The target is an HtaA domain-containing protein from Micrococcaceae, possibly a single domain of it. The binder is an antibody Fv, with residues numbered sequentially along each chain.

Target sequence: MTVYPLELEWGLKNSFIAYLEALPDGRIEEHNGATRRDDVFVLPGRQQAGDNSFAFTGTIHFYGHHGVLDVTLDKFSLEHFGNRAVVYAEVSGVRIPVAQLAEVEAGDRTVLHSESVTLTDDGAAVLGGVYPPGASLAPLTIRSTH

Starting heavy and light chains: VH: EVQLQESGAELMKPGASVKISCKATGYTITDYVTEWIKQRPGHSLEWIGEISLFRNIVYYNEKVKGKVTFTADASSNTAYMQLSSLTSEDSAVYYCARGDNGRRYWGQGTTLTVSS VL: DIELTQSPATLSVTPGDSVSLSCRASQSVGKYLHWYQQKSHESPRLLIKYASQRLSGIPSRFSGSGSGTDFTLSINSVETEDFGVYFCQQTYGGPLTFGGGTKLDIK

The predicted pose of the binder on its target:
């Protein structure tokens, strides 16, 4: 049964946000239902068939250095297996794994939470090589909002 | 206190080259983008480009491609702009600025005069 | 390149007057539009960032408004130290660009 409505709450990486916001032409733009509370992105979503996957709406655009950094993450999704999960996003029409989650847990209104979030090889490439694969990322939460 | 100190005024002949310096104090130049801006007498400000030591990015306005070269020396905390093949159209005040949102900190400007 | 058009080119006022300066962009720049003041023989001084955010130390008589393509810098009750040239600048994209400036002369 889908827990609806849901929200993905994720800060991605605080130093990446701070870096972009310090650039003369740095931009971080949220579209299509995505919002930001402080440095935490919030994307509405729902559980998909199969109980182990979630799909979210919203688009996040990172821009800087006059287009040298120009990344759009869209169609976020999460698939989890036991206490581990993978976060995906669509980049230029291609679905890629962005981050891995370990020690996934749940609570009262928390559908899924992890403090152990690390950048994948593909995610590192997508973020312009600023961080190595395996870099620690912000905690990730999927929450029921009703 | 954040300050950017540029090198002094230059009087040059056409065809020469000149190197303008921008020494930063109060911060480390590898942490920020350094931008260069031109202002000809009676004209508006013209963005020349930027250098980032953190990303190893140098970006030039297409209008000045081939005219300017940006470098920087982290050990002296100093950025440089070299202008080549000078003409009278290069006569201007040249500013460096610490590149962040809003460009709050500017150098005092370097006046370049190119006369035959 | 995003072109910024400022008007009027020159504005002569008496101290105490209130004025509005216009900046129009050739395409939307969102709120990524900033206002500078430049006095003779000085480097530019940032007054307003992101269309409406006044910097610390800037007198409250300065305010900015607008988004997209049309922006206004307002000076309520002009003072003698306000004379100079005012530039808008966009940081939305492409090469960063400045407007042509508005010269504020005190009568």
């Amino acid at each position: 049964m889908t827990v609806y409505p849901l929200e993905l709450e994720w800060g991605l990486k605080n130093s990446f946000i701070a870096y972009l916001e310090a650039l003369p032409d740095g931009r971080i733009e949220e579209h299509n239902g995505a919002t930001r509370r402080d440095d935490v992105f919030v994307l509405p979503g729902r559980q998909q068939a199969g109980d182990n996957s979630f799909a979210f709406t919203g688009t996040i655009h990172f821009y800087g250095h006059h287009g040298v950094l120009d990344v759009t993450l869209d169609k976020f999704s999460l698939e989890h297996f036991g206490n581990r999960a993978v976060v995906y996003a669509e980049v230029s029409g291609v679905r890629i794994p962005v981050a891995q989650l370990a020690e996934v847990e749940a609570g009262d209104r928390t559908v899924l939470h992890s403090e152990s979030v690390t950048l994948t090889d593909d995610g590192a490439a997508v973020l312009g090589g600023v961080y190595p694969p395996g870099a620690s990322l912000a905690p990730l939460t999927i929450r029921s909002t009703h | 206190e954040v300050q950017l100190q540029e090198s002094g005024a230059e009087l040059m002949k056409p065809g020469a080259s000149v190197k303008i310096s921008c020494k930063a104090t109060g911060y480390t130049i590898t942490d920020y983008v350094t931008e260069w801006i031109k202002q000809r007498p009676g004209h508006s400000l013209e963005w020349i480009g930027e250098i980032s030591l953190f990303r190893n990015i140098v970006y030039y306005n297409e209008k000045v491609k081939g005219k300017v070269t940006f470098t920087a020396d982290a050990s002296s905390n100093t950025a440089y702009m070299q202008l080549s093949s000078l003409t009278s159209e290069d006569s201007a005040v040249y500013y460096c600025a610490r590149g962040d949102n809003g460009r709050r900190y500017w150098g005092q400007g370097t006046t370049l005069t190119v006369s035959s | 390149d995003i072109e910024l058009t400022q008007s009027p080119a020159t504005l002569s006022v008496t101290p105490g007057d209130s004025v509005s300066l216009s900046c129009r962009a050739s395409q939307s720049v969102g709120k990524y539009l900033h206002w500078y003041q430049q006095k003779s023989h000085e480097s530019p001084r940032l007054l307003i960032k992101y269309a409406s955010q006044r910097l610390s130390g800037i007198p409250s008589r300065f305010s900015g408004s607008g988004s997209g393509t049309d922006f206004t810098l307002s000076i309520n009750s002009v003072e003698t130290e306000d004379f100079g040239v005012y530039f808008c600048q966009q940081t939305y994209g492409g090469p960063l660009t400045f407007g042509g400036g508005t010269k504020l002369d005190i009568k």

The site on the target includes helical residues from S15 to A22, the L23 to G26 loop and strand residue R27. It also takes in H65, H66, V68 and L69, with V130 nearby. All structures here are predicted, and the binding outcomes are computed from them rather than measured. Each step is compared with the working design, the best so far.

Step 1. Does the binder lose affinity with Y to Q at heavy position 59?

Result: Yes, predicted affinity drops. Heavy Y59, in CDR-H2, packs against target H66, and the Q variant has no reliable pose. The aromatic ring may help seat the binder in this background. The starting design stays.

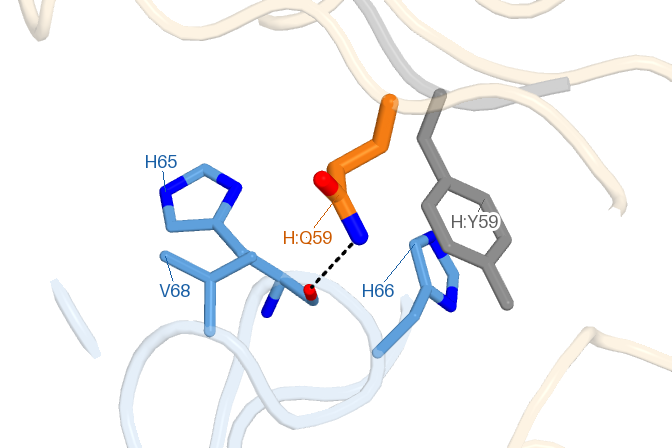
Heavy Y to Q at position 59 near target H65, H66 and V68, with the old side chain gray, the new one orange and target residues blue. Each close-up shows one of several predicted models, with close polar atoms joined by dashes; a bond that most other predictions lack is treated as absent in the text.

Step 2. If the binder carried I to L at heavy position 57, would its binding get stronger?

Result: Yes, it is predicted to get much stronger. Both side chains lie against target H65 and V68, so the gain may come from shape, as leucine branches farther from the backbone. Elsewhere, light Y32 gains contacts with target I28 and E29, while heavy E50 loses its hydrogen bond to target H65 and nears the like-charged D25. The mutation enters the working design.

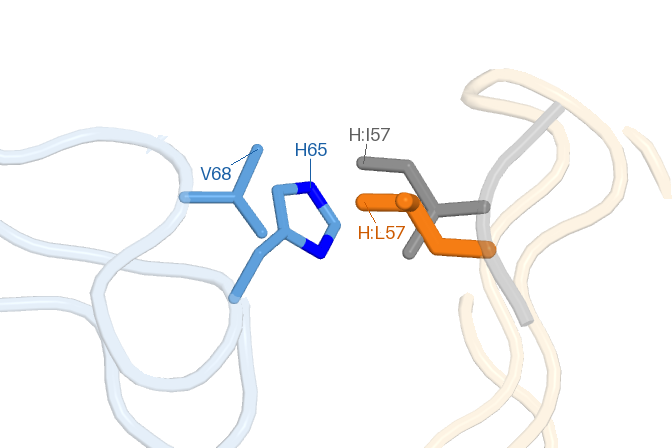
Heavy I to L at position 57 beside target H65 and V68.

Step 3. What verdict would you give S to A at heavy position 52?

Result: Neutral; predicted binding is about flat. Either residue only grazes target H65, which suggests that the hydroxyl contributes little at this stage. The working design keeps S.

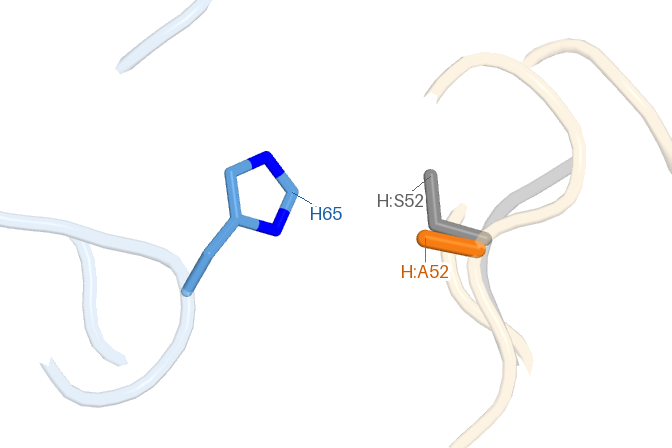
Heavy S to A at position 52 beside target H65.

Step 4. What binding outcome do you expect from E to R at heavy position 50?

Result: Predicted binding is severely impaired. Heavy E50 packs against target H66 and hydrogen-bonds to it. Reversing the charge looks attractive with target D25 close by, yet the variant finds no dependable pose. Arginine is probably too long, or a poor partner for the histidines. E stays.

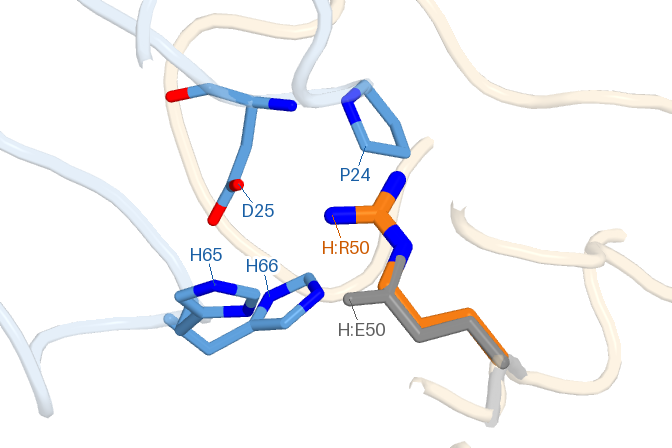
Heavy E to R at position 50, overlaid on the earlier pose with target P24, D25, H65 and H66.

Step 5. Is the binder improved by N to Q at heavy position 101 with T to S at light position 91?

Result: It appears not; predicted binding hardly changes. Heavy N101, in CDR-H3, hydrogen-bonds to the backbone of target E21, and the longer Q also reaches the backbone of L23 and G26. Light S91, however, gives up the packing that T has against target P24. Gain and loss may cancel. Neither mutation is kept.

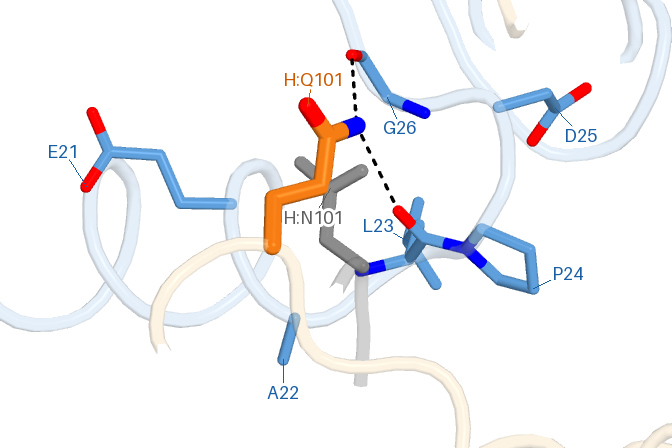
Heavy N to Q at position 101 along target residues E21 to G26.

Step 6. How is affinity affected by R to Q at heavy position 55 with L to S at heavy position 57?

Result: Predicted affinity decreases sharply. Heavy R55 hydrogen-bonds to target Y19 and lies against Y19 and H65, while heavy L57 covers H65 and V68. With shorter polar residues at both positions, no trustworthy pose emerges, plausibly because that cover is gone. Both are discarded.

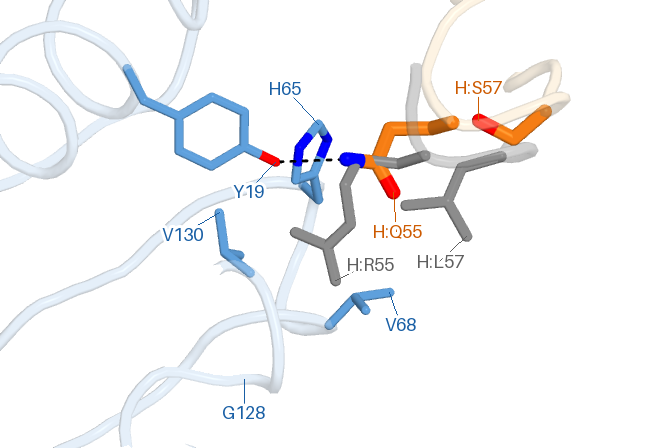
Heavy R to Q at position 55 and L to S at position 57 near target Y19, H65, V68 and V130.

Step 7. Does the binder lose affinity with L to Y at heavy position 57 and N to G at heavy position 101?

Result: Yes, the predicted loss is large. Heavy Y57 adds a hydrogen bond to target H65 but no longer packs against V68. Heavy G101 loses the bond to the target E21 backbone. Either loss could be responsible, and a new bond from heavy R103 to the target P24 backbone does not compensate. The working design stands.

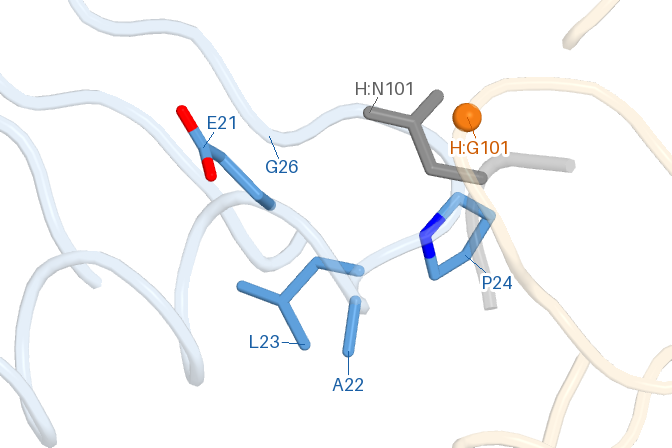
Heavy N to G at position 101 near target E21, A22, L23 and P24.

Step 8. If the binder carried L to P at light position 96, would its binding get stronger?

Result: No, it is predicted to weaken greatly. Light L96 rests against target H66, and the proline variant cannot be placed with confidence. Proline has less reach and may also distort CDR-L3. L stays.

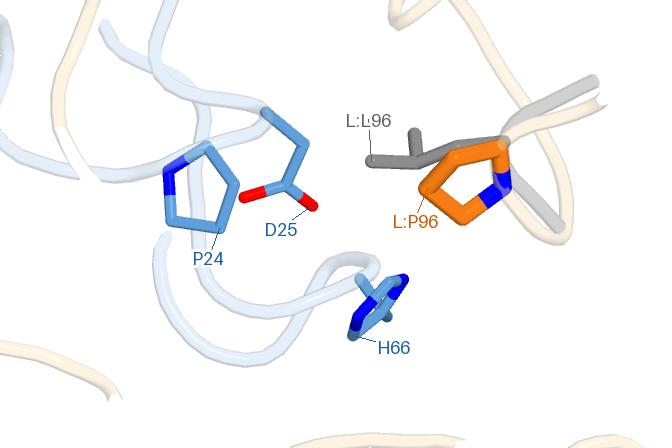
Light L to P at position 96 near target P24, D25 and H66.

Step 9. What verdict would you give R to G at heavy position 55 with Y to W at heavy position 59?

Result: Strongly unfavourable; predicted binding falls, and the pose is uncertain. Glycine removes the side chain that meets target Y19 and H65, while tryptophan may crowd target H66, where heavy Y59 packs. Their effects cannot be separated, and neither is kept.

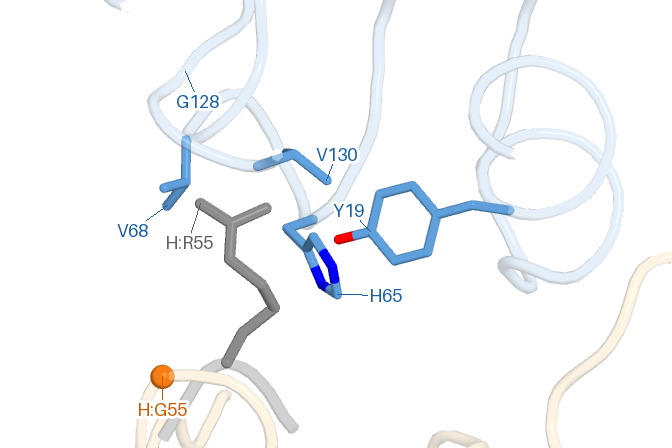
Heavy R to G at position 55, overlaid on the earlier pose with target Y19, H65, V68 and V130.

Step 10. What binding outcome do you expect from R to F at heavy position 55 with Y to Q at heavy position 59?

Result: Predicted binding is improved. Heavy F55 gives up the hydrogen bond to target Y19, keeps the packing against Y19 and H65, and adds L69 and V130. An aromatic ring seems well suited to this largely nonpolar patch. Heavy Q59 leaves target H66 to pack against H65 and hydrogen-bond to its backbone, and heavy E50 also switches from H66 to H65.

The same glutamine hurts in step 1, so its effect may depend on its neighbours, or F55 may outweigh its cost. Both mutations join the working design.

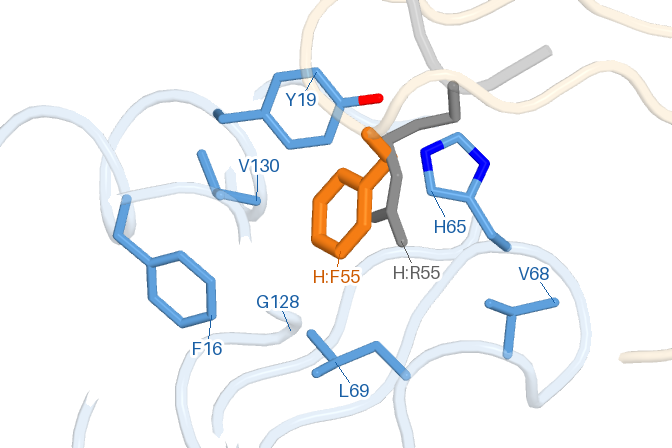
Heavy R to F at position 55 among target Y19, H65, L69 and V130.

Step 11. Is the binder improved by Y to P at light position 92?

Result: It appears not; predicted binding worsens. Light Y92 packs against target R27 and hydrogen-bonds to it through its own backbone, whereas proline makes no lasting contact. Proline lacks both the aromatic ring and a backbone NH, which may explain the loss. Y stays.

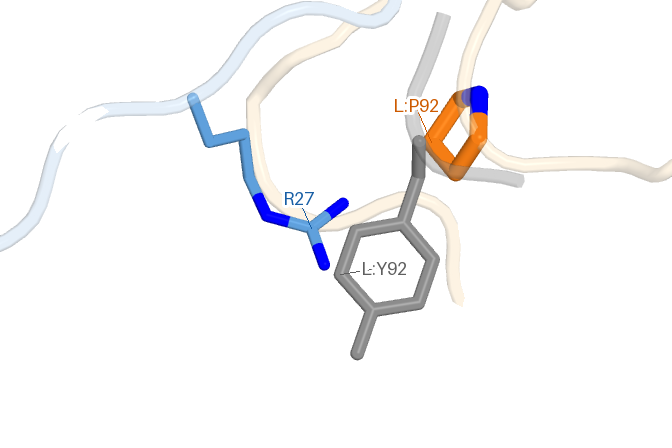
Light Y to P at position 92 beside target R27.

Step 12. How is affinity affected by N to T at heavy position 101 with G to A at light position 93?

Result: Predicted affinity increases. Heavy N101 has a backbone-to-backbone bond with target E21. T101 bonds to the E21 backbone and pairs its own backbone with that of A22, so a short hydroxyl side chain may suit this helix end. Light G93 only brushes target Y63, and A93 has no steady contact. Heavy D100 and light G94 lose their bonds to target A22 and H66, respectively, so the contacts do not fully explain the gain. Both mutations are carried forward, with neither tested alone.

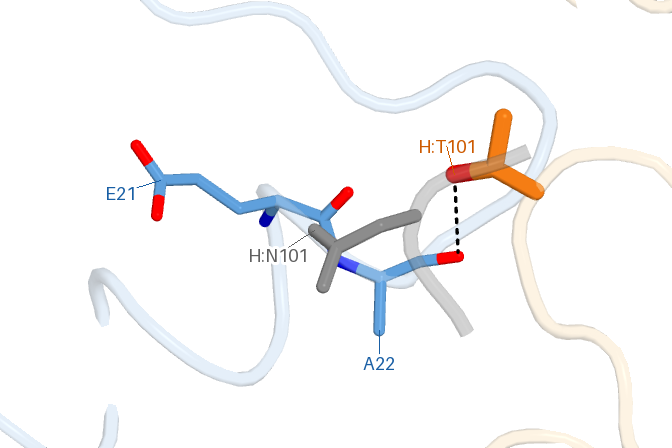
Heavy N to T at position 101 beside target E21 and A22, with the old binder overlaid on the new pose.

Step 13. Does the binder lose affinity with E to L at heavy position 50 and D to V at heavy position 100?

Result: Yes, predicted affinity falls steeply, with no reliable pose. Leucine cannot make the hydrogen bond that heavy E50 forms with target H65. Heavy D100 only skims target A22 and P24, making position 50 the likelier cause, though valine could disturb CDR-H3. Both are discarded.

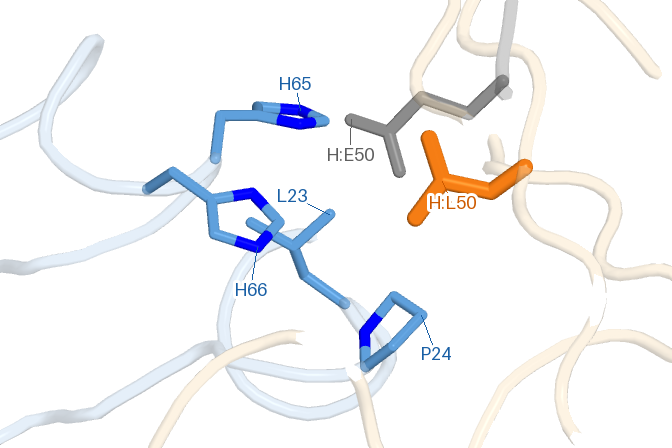
Heavy E to L at position 50 near target L23, P24, H65 and H66.

Step 14. If the binder carried D to S at heavy position 100 and T to N at light position 91, would its binding get stronger?

Result: No, it is predicted to weaken instead. Heavy position 100 stays marginal to the interface. Light N91 keeps the packing and the hydrogen bond that T makes with target P24, and adds contact with D25. Bonds to target H66 also return elsewhere, so the contacts do not account for the decline. The working design is unchanged.

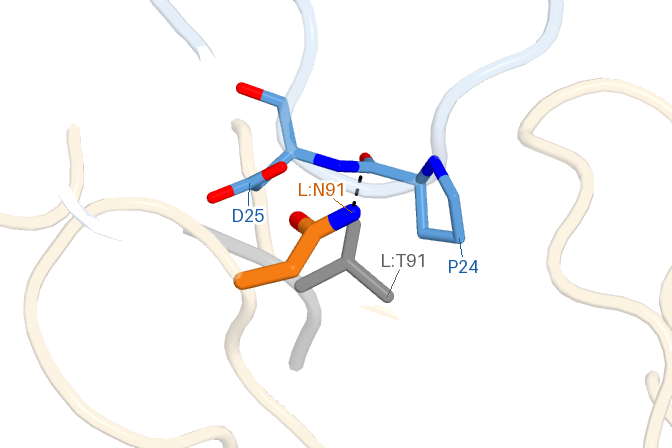
Light T to N at position 91 beside target P24 and D25.

Step 15. What verdict would you give E to Q at heavy position 50 with T to V at heavy position 101?

Result: Very unfavourable; predicted binding drops, and no convincing pose remains. Both mutations roughly preserve shape. Glutamine removes the charge facing target H65, and valine removes the hydroxyl beside the target E21 backbone. Polar chemistry therefore seems to matter at one or both positions. Neither is kept.

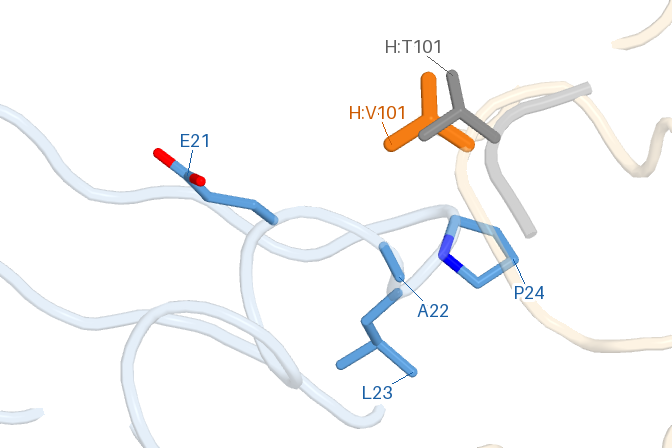
Heavy T to V at position 101, overlaid on the earlier pose with target E21 to P24.

Step 16. What binding outcome do you expect from Y to V at heavy position 32 with V to Y at heavy position 33?

Result: Predicted binding is badly impaired. In CDR-H1, heavy Y32 packs against target A22, whereas V32 only grazes Y19. Heavy Y33 keeps target L23 but trades H65 for P24, and heavy T101 loses its bond to A22. Moving the bulk by one position may unseat the binder from the helix end. The original pair stays.

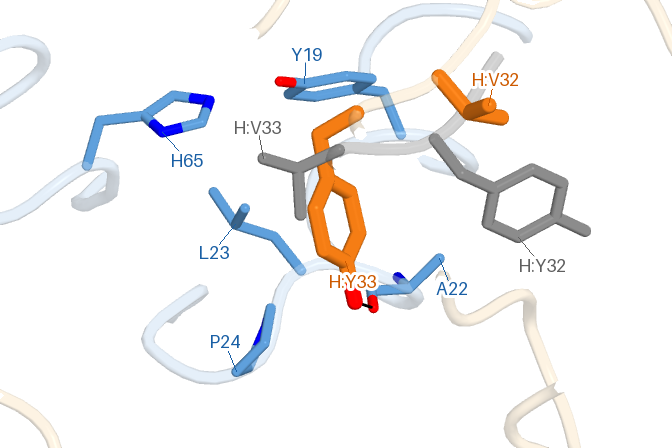
Heavy Y to V at position 32 and V to Y at position 33 near target Y19, A22, L23, P24 and H65.

Step 17. Is the binder improved by F to I at heavy position 54 with F to N at heavy position 55?

Result: It appears not; predicted binding worsens greatly, and the pose becomes unreliable. Heavy F54 covers target S15, F16, Y19 and V130, and F55 extends that cover to H65 and L69. A smaller aliphatic residue and a polar one probably cannot fill the same surface. Both are discarded.

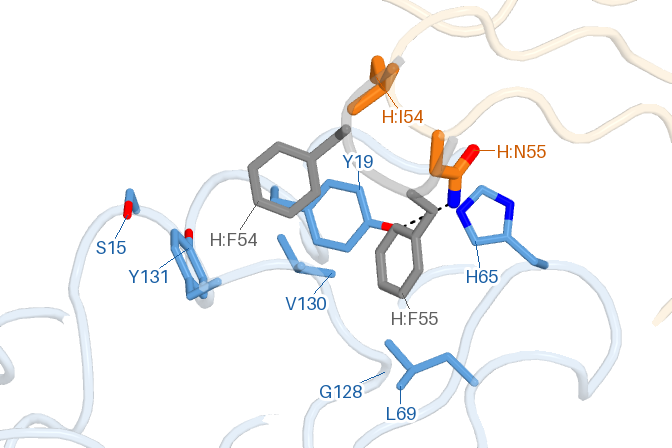
Heavy F to I at position 54 and F to N at position 55 near target S15, Y19, H65, L69 and V130.

The best design is the one from step 12, predicted to bind far better than the start. It carries heavy F55, L57, Q59 and T101 with light A93, and its interface is modelled with confidence.

Final sequences: VH: EVQLQESGAELMKPGASVKISCKATGYTITDYVTEWIKQRPGHSLEWIGEISLFFNLVQYNEKVKGKVTFTADASSNTAYMQLSSLTSEDSAVYYCARGDTGRRYWGQGTTLTVSS VL: DIELTQSPATLSVTPGDSVSLSCRASQSVGKYLHWYQQKSHESPRLLIKYASQRLSGIPSRFSGSGSGTDFTLSINSVETEDFGVYFCQQTYAGPLTFGGGTKLDIK

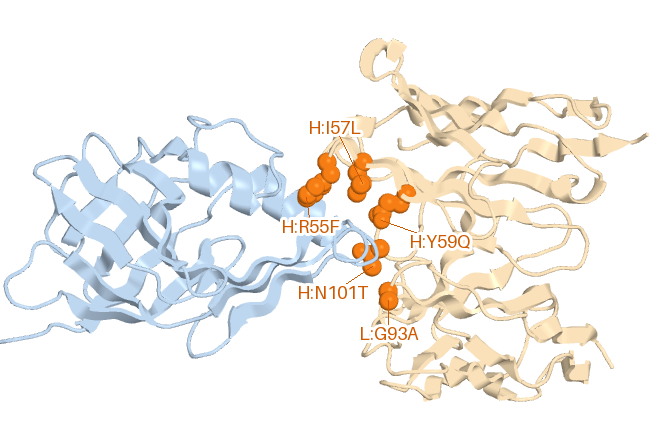
The final complex, with the target pale blue, the binder pale orange and side chains that differ from the start as orange spheres.

Against this target, the predictions favour a hydrophobic CDR-H2, with aromatic rings at heavy 54 and 55 over target Y19 and V130, and leucine at heavy 57 against H65 and V68. They favour polar partners nearby: glutamate at heavy 50 for target H65, and threonine at heavy 101 for the backbone of E21 and A22. Heavy Q59 is supported only alongside F55 and L57, and light A93 only alongside heavy T101. Heavy Y32 and V33 cover target A22 and L23, heavy W47 meets H66, light T91 holds P24, and light Y32 and Y92 pack against R27.

The predictions disfavour proline at light 92 or 96 and arginine at heavy 50. From paired mutations, they also warn against removing the heavy 50 charge, placing glycine or small polar residues on the hydrophobic patch, and swapping heavy 32 and 33. Added contacts alone do not guarantee better predicted binding.